Notes on a minibinder against an Escherichia albertii acetyltransferase domain

The target is the colanic acid biosynthesis acetyltransferase wcaB domain protein from Escherichia albertii, and the sequence used here may be one domain of it. Colanic acid is a polysaccharide that enteric bacteria secrete around their cells.

Target sequence: MDIDFLKECLLIEVIGGIDKRFSWSRAIRHAWRQPKRRFLFWWRIASYLYDMDNKYLKKIGKKINRNLFF

The site is mostly helical and rich in aromatic side chains. I3, L6 and K7 lie near the start of the chain. S23 sits in a loop, and W24, S25, I28, R29, A31, W32, P35 and R38 follow it. F39, F41, W42, I45, A46, Y48 and L49 complete the surface. It is a broad greasy face with two arginines, R29 and R38, that can pair with acids.

The binder is a minibinder of 93 residues, and it starts from this design.

Starting sequence: MSVAEVRAELAKMNSLEDLYGFMLKVLAEFFKKADEVDEDKLSKADKEEWQRIGEAMEDNGKVLDDPNSTVDDYKAAIEGIAEQTEKVEKLLN

Modelled complex:
């Protein structure tokens, strides 16, 4: 998962418009003003960061065995 | 993370690439903490502070969006996010 995919997810789920441009200030404002979107915002970012760690572990030759979940 | 812990980690970072991943972590932690607050139960004074927190966060986001921001500007914005997280934590106490 790369940063462009994270930004696209946040554009759709948090900012709420495919025709709008992504920016961090827009994502923050929408997440702040719409409490139902705060979970989606931090959850998507946390998932992106977790997936980065998994790619690093795969690089050292081990499949990620825990997971995940939580 | 506390502001002091965030500053200590930022001091180890010298590139925008390192700062970007850390910024995401600090930003997610802010919204995770903010999600714990029940806005309907805040006093009038705490609702005013809540509004100021939101305004400061949007300002931090503008620094992150600005193509002219330097490494130091990014660090200051990340510290700013951590400062707002501490203010949210005070509302929970």
């Amino acid at each position: 998962m790369d940063i462009d995919f994270l930004k696209e997810c946040l554009l759709i789920e948090v900012i709420g418009g495919i025709d709008k441009r992504f920016s961090w200030s827009r994502a923050i404002r929408h997440a702040w003003r719409q409490p139902k979107r705060r979970f989606l915002f931090w959850w998507r970012i946390a998932s992106y960061l977790y997936d980065m760690d998994n790619k690093y572990l795969k690089k050292i030759g081990k499949k990620i065995n825990r997971n995940l979940f939580f | 993370m506390s502001v002091a812990e965030v500053r200590a980690e930022l001091a180890k970072m010298n590139s925008l690439e390192d700062l970007y991943g850390f910024m995401l972590k600090v930003l997610a932690e802010f919204f995770k903490k903010a999600d714990e607050v029940d806005e309907d139960k805040l006093s009038k004074a705490d609702k005013e502070e809540w509004q100021r927190i939101g305004e400061a966060m949007e300002d931090n986001g503008k620094v992150l969006d600005d193509p002219n921001s330097t490494v130091d500007d990014y660090k200051a914005a990340i510290e700013g996010i951590a400062e707002q997280t501490e203010k949210v934590e005070k509302l929970l106490n």

Every structure here is a computer model, and every verdict on binding comes from a predicted score for the interface, not from an experiment.

In the starting model, binder helix 2 supplies most of the greasy contact. Its L24 sits among the target's L6, W24, I45, Y48 and L49, while its F31 reaches I28, A31, W32, R38, F41 and W42. Binder helix 3 adds W50 and I53 against the target's W32, E58 paired with R29, and D65 hydrogen-bonded around W24 and S25. Each variant below is compared with the working design, which is the best one up to that point.

The first mutation is E39Q, in a binder loop. Next to the working design, the E39Q variant is predicted to bind the target about equally well. E39 forms a salt bridge with the target's R38, and Q39 replaces it with a hydrogen bond to the same arginine. Glutamine is neutral but still polar, so the hydrogen bond probably makes up for the lost charge pairing. The working design stays as it is.

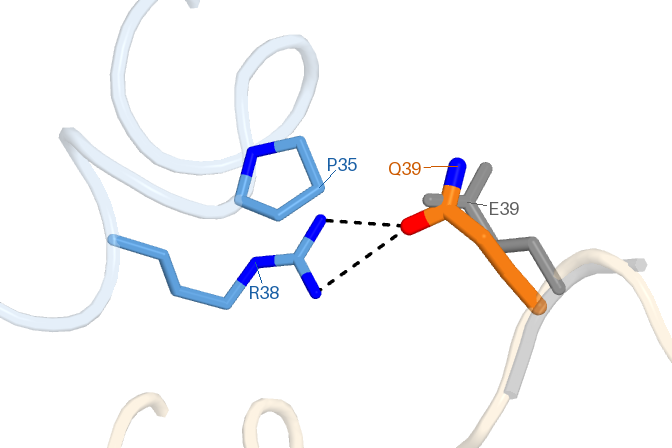
Close-up of E39Q beside the target's P35 and R38, with the old side chain in gray, the new one in orange and the target's residues in blue. The close-ups each come from a single predicted structure, whose polar contacts are dashed; the discussion ignores those that don't recur across predictions.

Next comes A34M, on binder helix 2. A34M: a worse binder, by prediction. A34 makes only slight contact with the target's W32 and R38, whereas M34 rests firmly against both. Meanwhile the binder's F31 loses its contact with W32. Methionine is much larger than alanine, so it may be crowding its neighbor, and the contact it gains doesn't pay for that. The mutation is dropped.

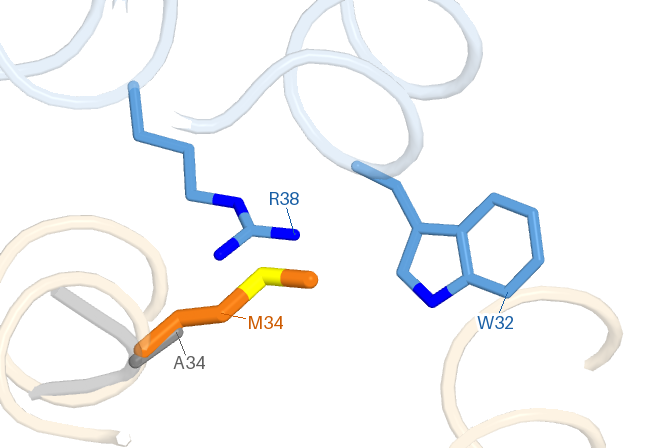
Close-up of A34M, with the target's W32 and R38 drawn.

L24Y changes the leucine at the middle of the greasy contact on binder helix 2. Model output for L24Y: strongly impaired binding to the target. L24 touches the target's L6, W24, I45, Y48 and L49. Y24 keeps W24, Y48 and L49 and picks up I3, but loses L6 and I45. The binder's Y20 also loses its contacts with I3 and W24, including a hydrogen bond to W24. Tyrosine is bulkier than leucine and carries a polar hydroxyl, which probably suits this greasy spot poorly. L24 stays.

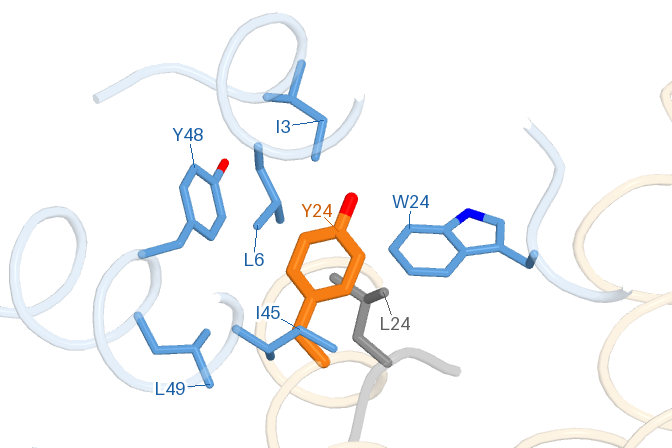
Close-up of L24Y among the target's I3, L6, W24, I45, Y48 and L49.

L24F tries a ring without the hydroxyl at the same position. Next to the working design, the L24F variant is predicted to bind the target worse. F24 keeps W24, I45, Y48 and L49 and gives up only L6. Around it, the binder's Y20 loses I3, and its M23 and L27 both lose the target's W24. There are gains too: L27 reaches W42, A28 reaches I64, and D35 forms a salt bridge with R38. Since this ring is nonpolar, the larger aromatic shape itself may be part of the problem. L24 stays again.

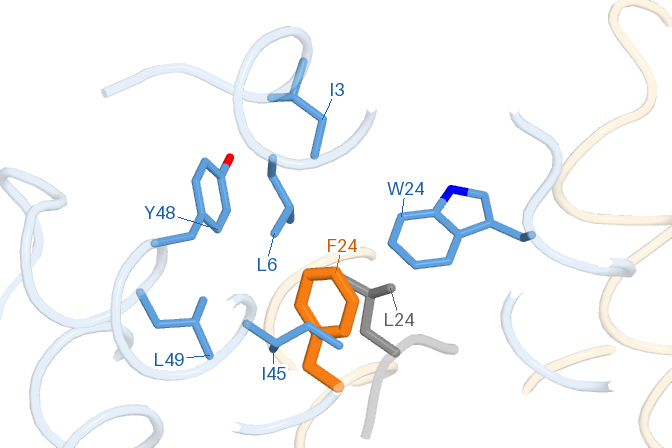
Close-up of L24F, showing the target's I3, L6, W24, I45, Y48 and L49.

D65L replaces an acid on binder helix 3. D65L: a far worse binder, as modelled. D65 lies against the target's S23 and W24, and its side chain hydrogen-bonds to the backbone of W24 and S25 and to S25 itself. With L65 the model doesn't settle on a trustworthy arrangement, so no new contacts can be read. Leucine can't form hydrogen bonds through its side chain, and losing that polar network is the likely cause. D65 is kept.

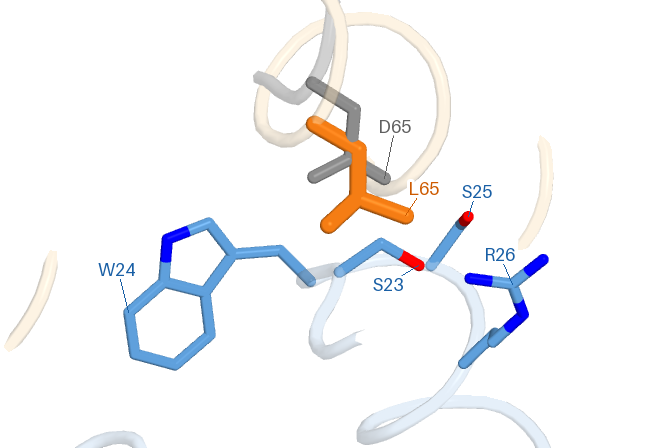
Close-up of D65L, with the variant laid onto the earlier design's pose and the target's S23, W24, S25 and R26 drawn.

V26A trims a side chain on binder helix 2. Model output for V26A: improved binding to the target. Neither V26 nor A26 has a steady contact with the target. Elsewhere the binder's M23 and L27 lose W24, and its L24 loses I45, so the list of contacts actually shortens. The contacts don't explain the gain. V26A is carried forward, and the working design now has A26.

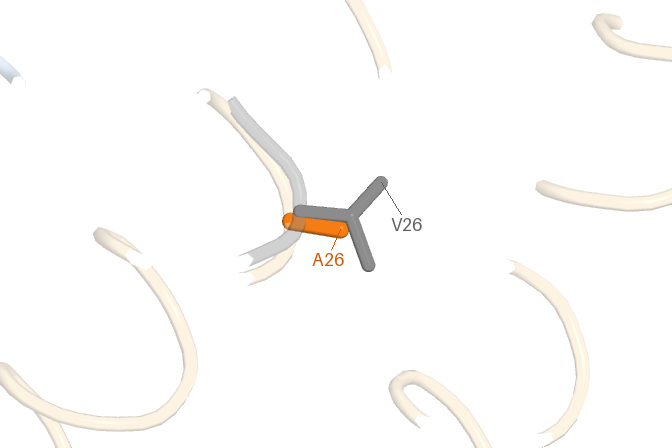
Close-up of V26A, where no target residue is close enough to be drawn.

K62N is on binder helix 3, near the target's S25. Next to the working design, the K62N variant is predicted to bind the target about equally well. K62 only grazes S25, while N62 hydrogen-bonds to it. Asparagine is shorter than lysine and uncharged, yet still polar enough to make that bond. One added hydrogen bond here seems to be worth little, perhaps because D65 already serves S25. K62 is kept.

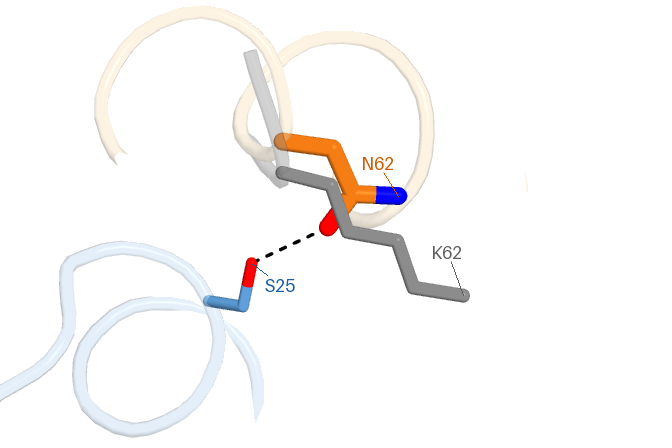
Close-up of K62N, with the target's S25 drawn.

E39Q is now repeated, this time on the design carrying A26. E39Q: no real change in predicted binding. As before, the salt bridge from E39 to the target's R38 gives way to a hydrogen bond from Q39. The repeat supports the earlier reading, that R38 probably accepts either a charged or a neutral polar partner at this loop position. E39 stays.

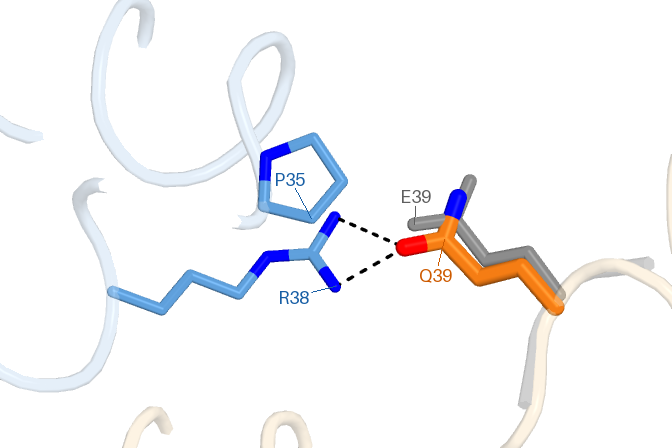
Close-up of E39Q on the design with A26, with the target's P35 and R38 drawn.

G54I puts a branched side chain where binder helix 3 has none. Model output for G54I: severely impaired binding to the target. G54 barely meets the target's W32, and I54 presses against it. On paper that is an added greasy contact, but glycine is the smallest residue, and the likeliest reading is that there is no room for isoleucine's bulk between helix 3 and the target. G54 is kept.

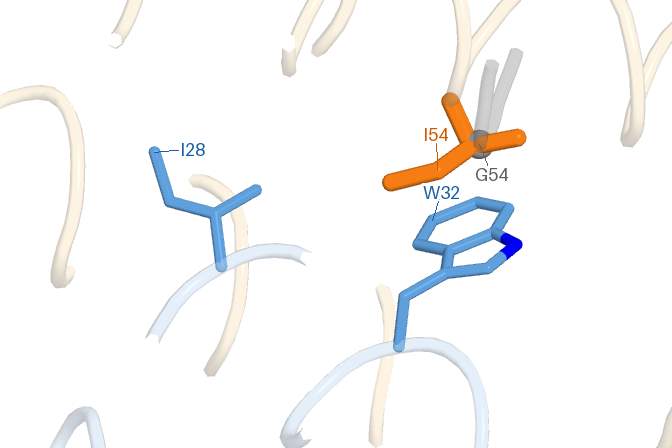
Close-up of G54I next to the target's I28 and W32.

D35M swaps an acid for a greasy side chain on binder helix 2. Next to the working design, the D35M variant is predicted to bind the target about equally well. D35 hydrogen-bonds to the target's W42, while M35 packs against R38, F39 and W42. Nearby, the binder's L27 gains F41, W50 gains R38, and the backbone of A34 hydrogen-bonds to R38. Against that, F30 loses W32, and A28 and F31 lose W42. Greasy contact probably stands in for the lost hydrogen bond, with the other changes roughly balancing. D35 stays.

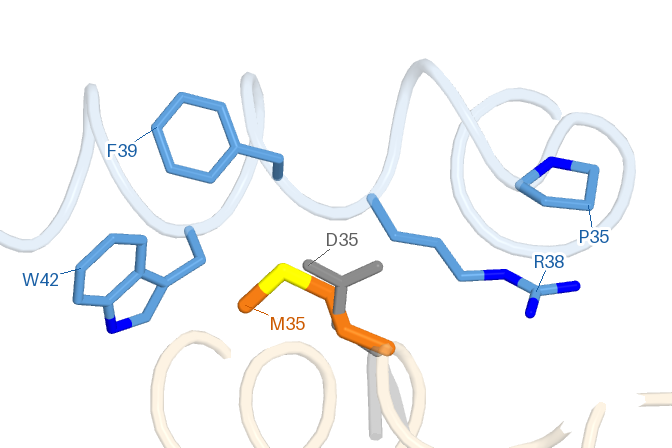
Close-up of D35M, with the target's P35, R38, F39 and W42 drawn.

L24A goes back to the central leucine and makes it smaller. L24A: a far worse binder, by prediction. In the working design L24 touches the target's W24, Y48 and L49, and A24 keeps only Y48 and L49. The binder's M23 and L27 both move onto W24, and its M57 reaches I28, but Y20 loses its hydrogen bond to W24. Alanine is probably too small to fill the space, and the neighbors' new contacts don't make up for it. L24 stays.

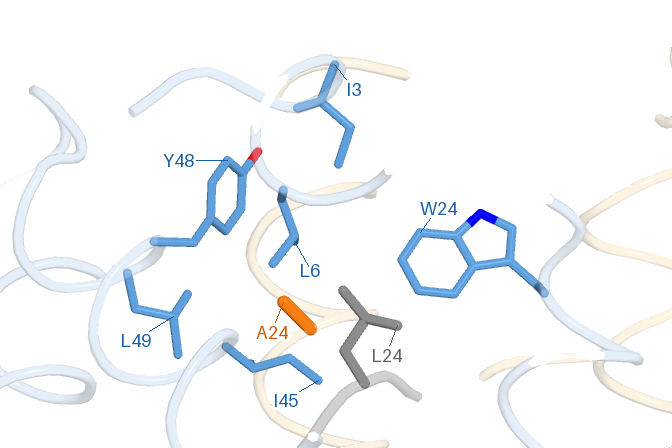
Close-up of L24A among the target's I3, L6, W24, I45, Y48 and L49.

K62Q returns to the edge of binder helix 3. Model output for K62Q: essentially unaltered binding to the target. K62 and Q62 both no more than brush the target's S25. Removing the positive charge costs nothing visible, just as with asparagine, so lysine's charge is probably not doing much here. K62 is kept.

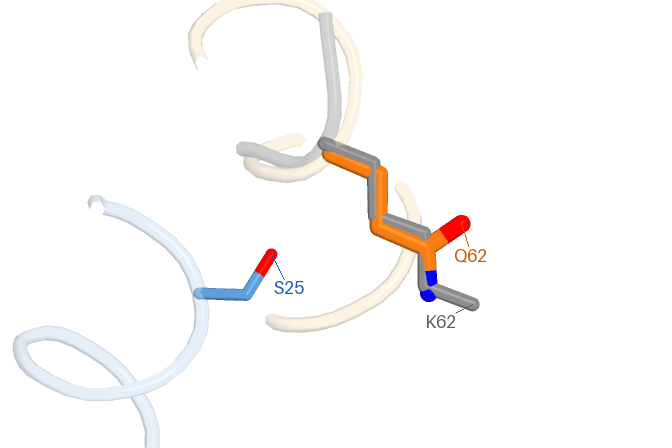
Close-up of K62Q, with the target's S25 drawn.

F30N replaces an aromatic residue on binder helix 2 with a small polar one. Next to the working design, the F30N variant is predicted to bind the target better. F30 packs on the target's W32, and N30 hardly touches it. In exchange, the binder's A34 now meets W32, and D35 lies against F39 and W42. Asparagine is smaller than phenylalanine, which may give those neighbors room to come closer, though that is only an inference. F30N is carried forward, so the working design now has A26 and N30.

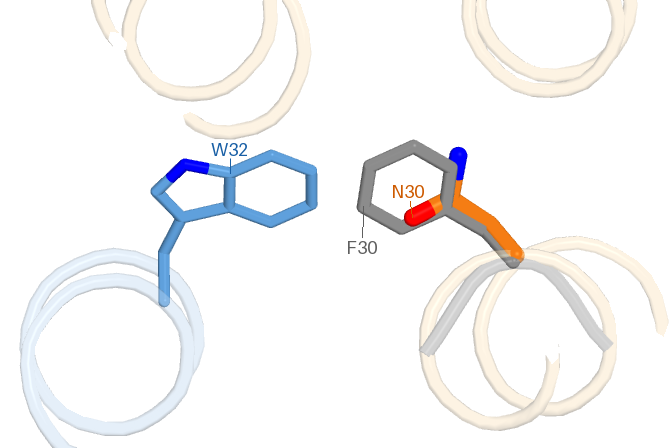
Close-up of F30N, with the target's W32 drawn.

Y74F removes a hydroxyl on binder helix 4. Y74F: no clear change in predicted binding. Neither side chain has a steady contact with the target. The binder's K32 gains a hydrogen bond to the backbone of the target's F69, but the score hardly responds. With the two side chains so alike and both away from the target, little change is unsurprising. Y74 stays.

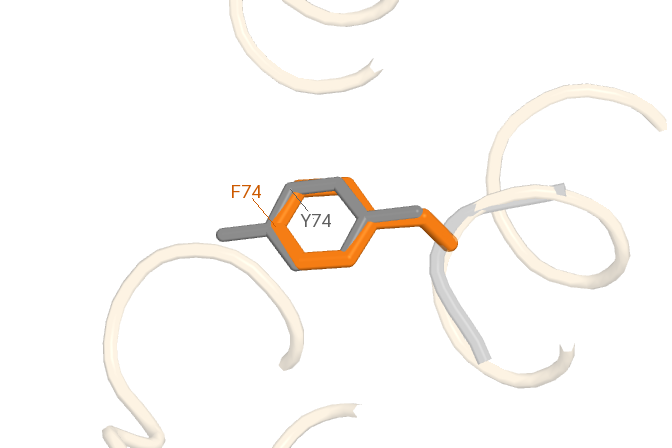
Close-up of Y74F, where no target residue is close enough to be drawn.

Y20E puts an acid near the start of binder helix 2. Model output for Y20E: roughly unaltered binding to the target. Y20 packs on the target's I3 and hydrogen-bonds to W24, and E20 has no steady contact at all. Elsewhere the binder's A28 gains F69, and D35 loses its packing on W42. Glutamate lacks the aromatic ring that reached I3, yet the loss barely registers, so Y20's contacts probably contribute little. Y20 is kept.

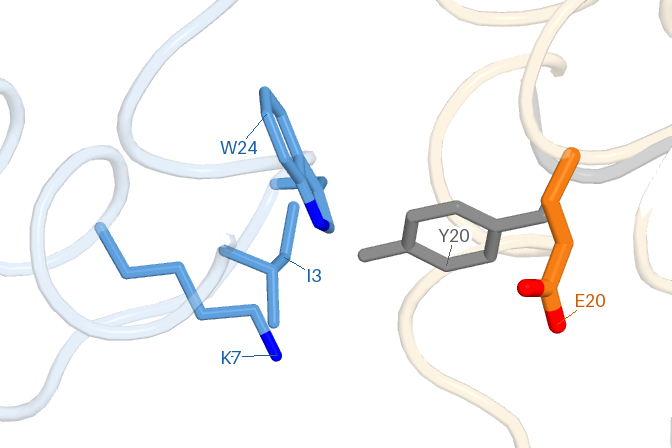
Close-up of Y20E, with the target's I3, K7 and W24 drawn.

K32A shortens a lysine on binder helix 2. Next to the working design, the K32A variant is predicted to bind the target about equally well. K32 and A32 both pack on the target's W42. Since alanine keeps the contact without the charge, the charge is probably not needed at this position. K32 stays.

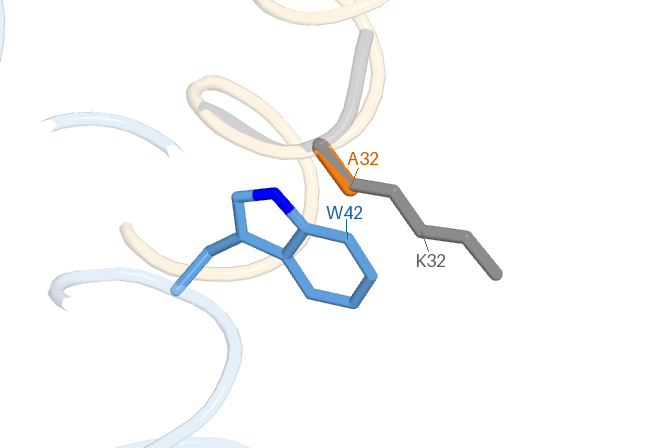
Close-up of K32A, with the target's W42 drawn.

M13K places a charge in a binder loop. M13K: no real change in binding, as computed. Neither M13 nor K13 has a steady contact with the target, and the one shift seen is the binder's K32 coming to rest on F69. A charge this far from the contact surface probably matters little. M13 is kept.

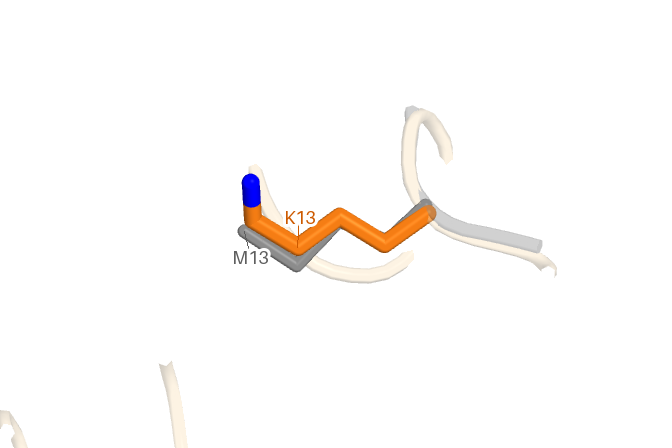
Close-up of M13K, where no target residue is close enough to be drawn.

F22L swaps one greasy residue for a smaller one on binder helix 2. Model output for F22L: about the same binding to the target. Neither F22 nor L22 has a steady contact with the target, and no contact changes elsewhere. Both side chains are nonpolar, so the swap is a mild one. F22 stays.

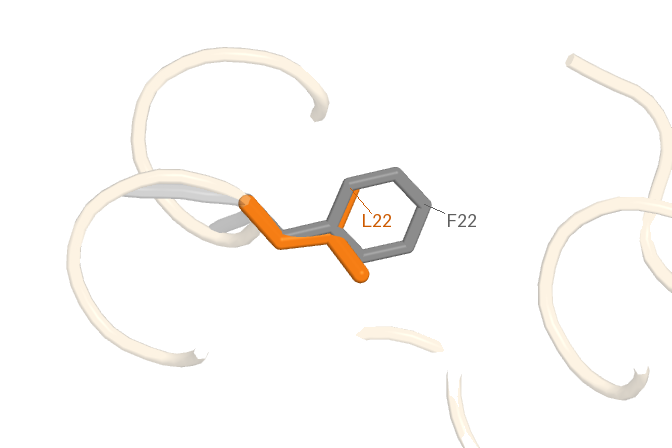
Close-up of F22L, where no target residue is close enough to be drawn.

F31L tests the large aromatic contact on binder helix 2. Next to the working design, the F31L variant is predicted to bind the target worse. F31 touches the target's I28, A31, W32, R38, F41 and W42, and L31 loses I28 and A31. The binder's Y20 gains packing on W24, and D35 trades F39 and W42 for packing and a salt bridge with R38, while W50 loses R38. Leucine is smaller than phenylalanine and has no ring, so it probably covers this aromatic surface less fully. F31 is kept.

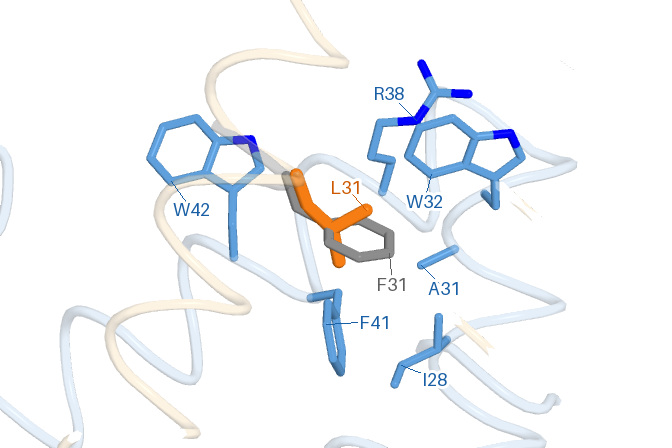
Close-up of F31L among the target's I28, A31, W32, R38, F41 and W42.

The best design overall is therefore the starting sequence with two mutations, V26A and F30N. It is predicted to bind far better than the start, and its modelled interface is a confident one.

Final sequence: MSVAEVRAELAKMNSLEDLYGFMLKALAENFKKADEVDEDKLSKADKEEWQRIGEAMEDNGKVLDDPNSTVDDYKAAIEGIAEQTEKVEKLLN

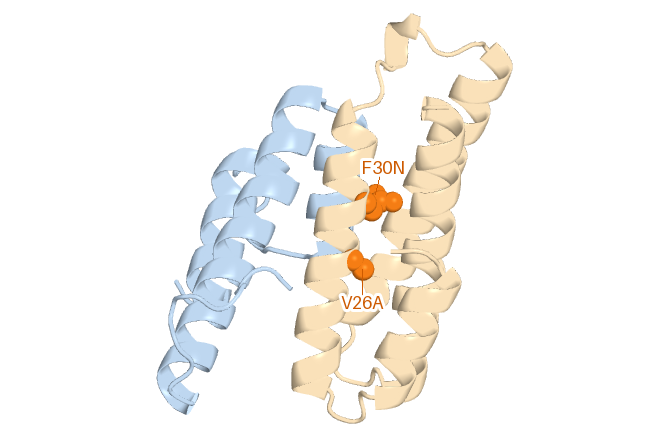
The whole final complex, with the target in pale blue, the binder in pale orange and the side chains that differ from the start as orange spheres.

What does this target want from a binder? The predictions favor a greasy helix laid along the aromatic face, with polar contacts at its borders. Position 24 carries much of the load and wants leucine: tyrosine, phenylalanine and alanine all score worse there, so both size and shape seem to count. Position 31 favors phenylalanine, which spreads over the target's I28, A31, W32, R38, F41 and W42 more fully than leucine does. Position 65 favors aspartate, whose side chain can hydrogen-bond around the target's W24 and S25, and a greasy leucine there is predicted to be very costly.

Small residues matter as well. The predictions favor keeping glycine at 54 and alanine at 34, because larger side chains add contact with the target's W32 and still score worse. At position 30, asparagine is favored over phenylalanine even though it touches W32 less. At position 26, alanine is favored over valine for reasons the contacts don't show. A longer list of contacts is thus a poor guide by itself.

Other positions look forgiving. Position 39 can offer R38 either a charge or a neutral polar group, position 35 accepts aspartate or methionine, and positions 20, 32 and 62 tolerate the changes tried. These may be places to adjust other properties of the protein, though only one mutation was tested at a time there. The binder's W50 and I53 against the target's W32, and E58 paired with R29, look useful in the model but were never varied, so their worth remains open. Above all, the predictions advise against bulk where the helices sit close to the target, and against losing the polar anchor at position 65.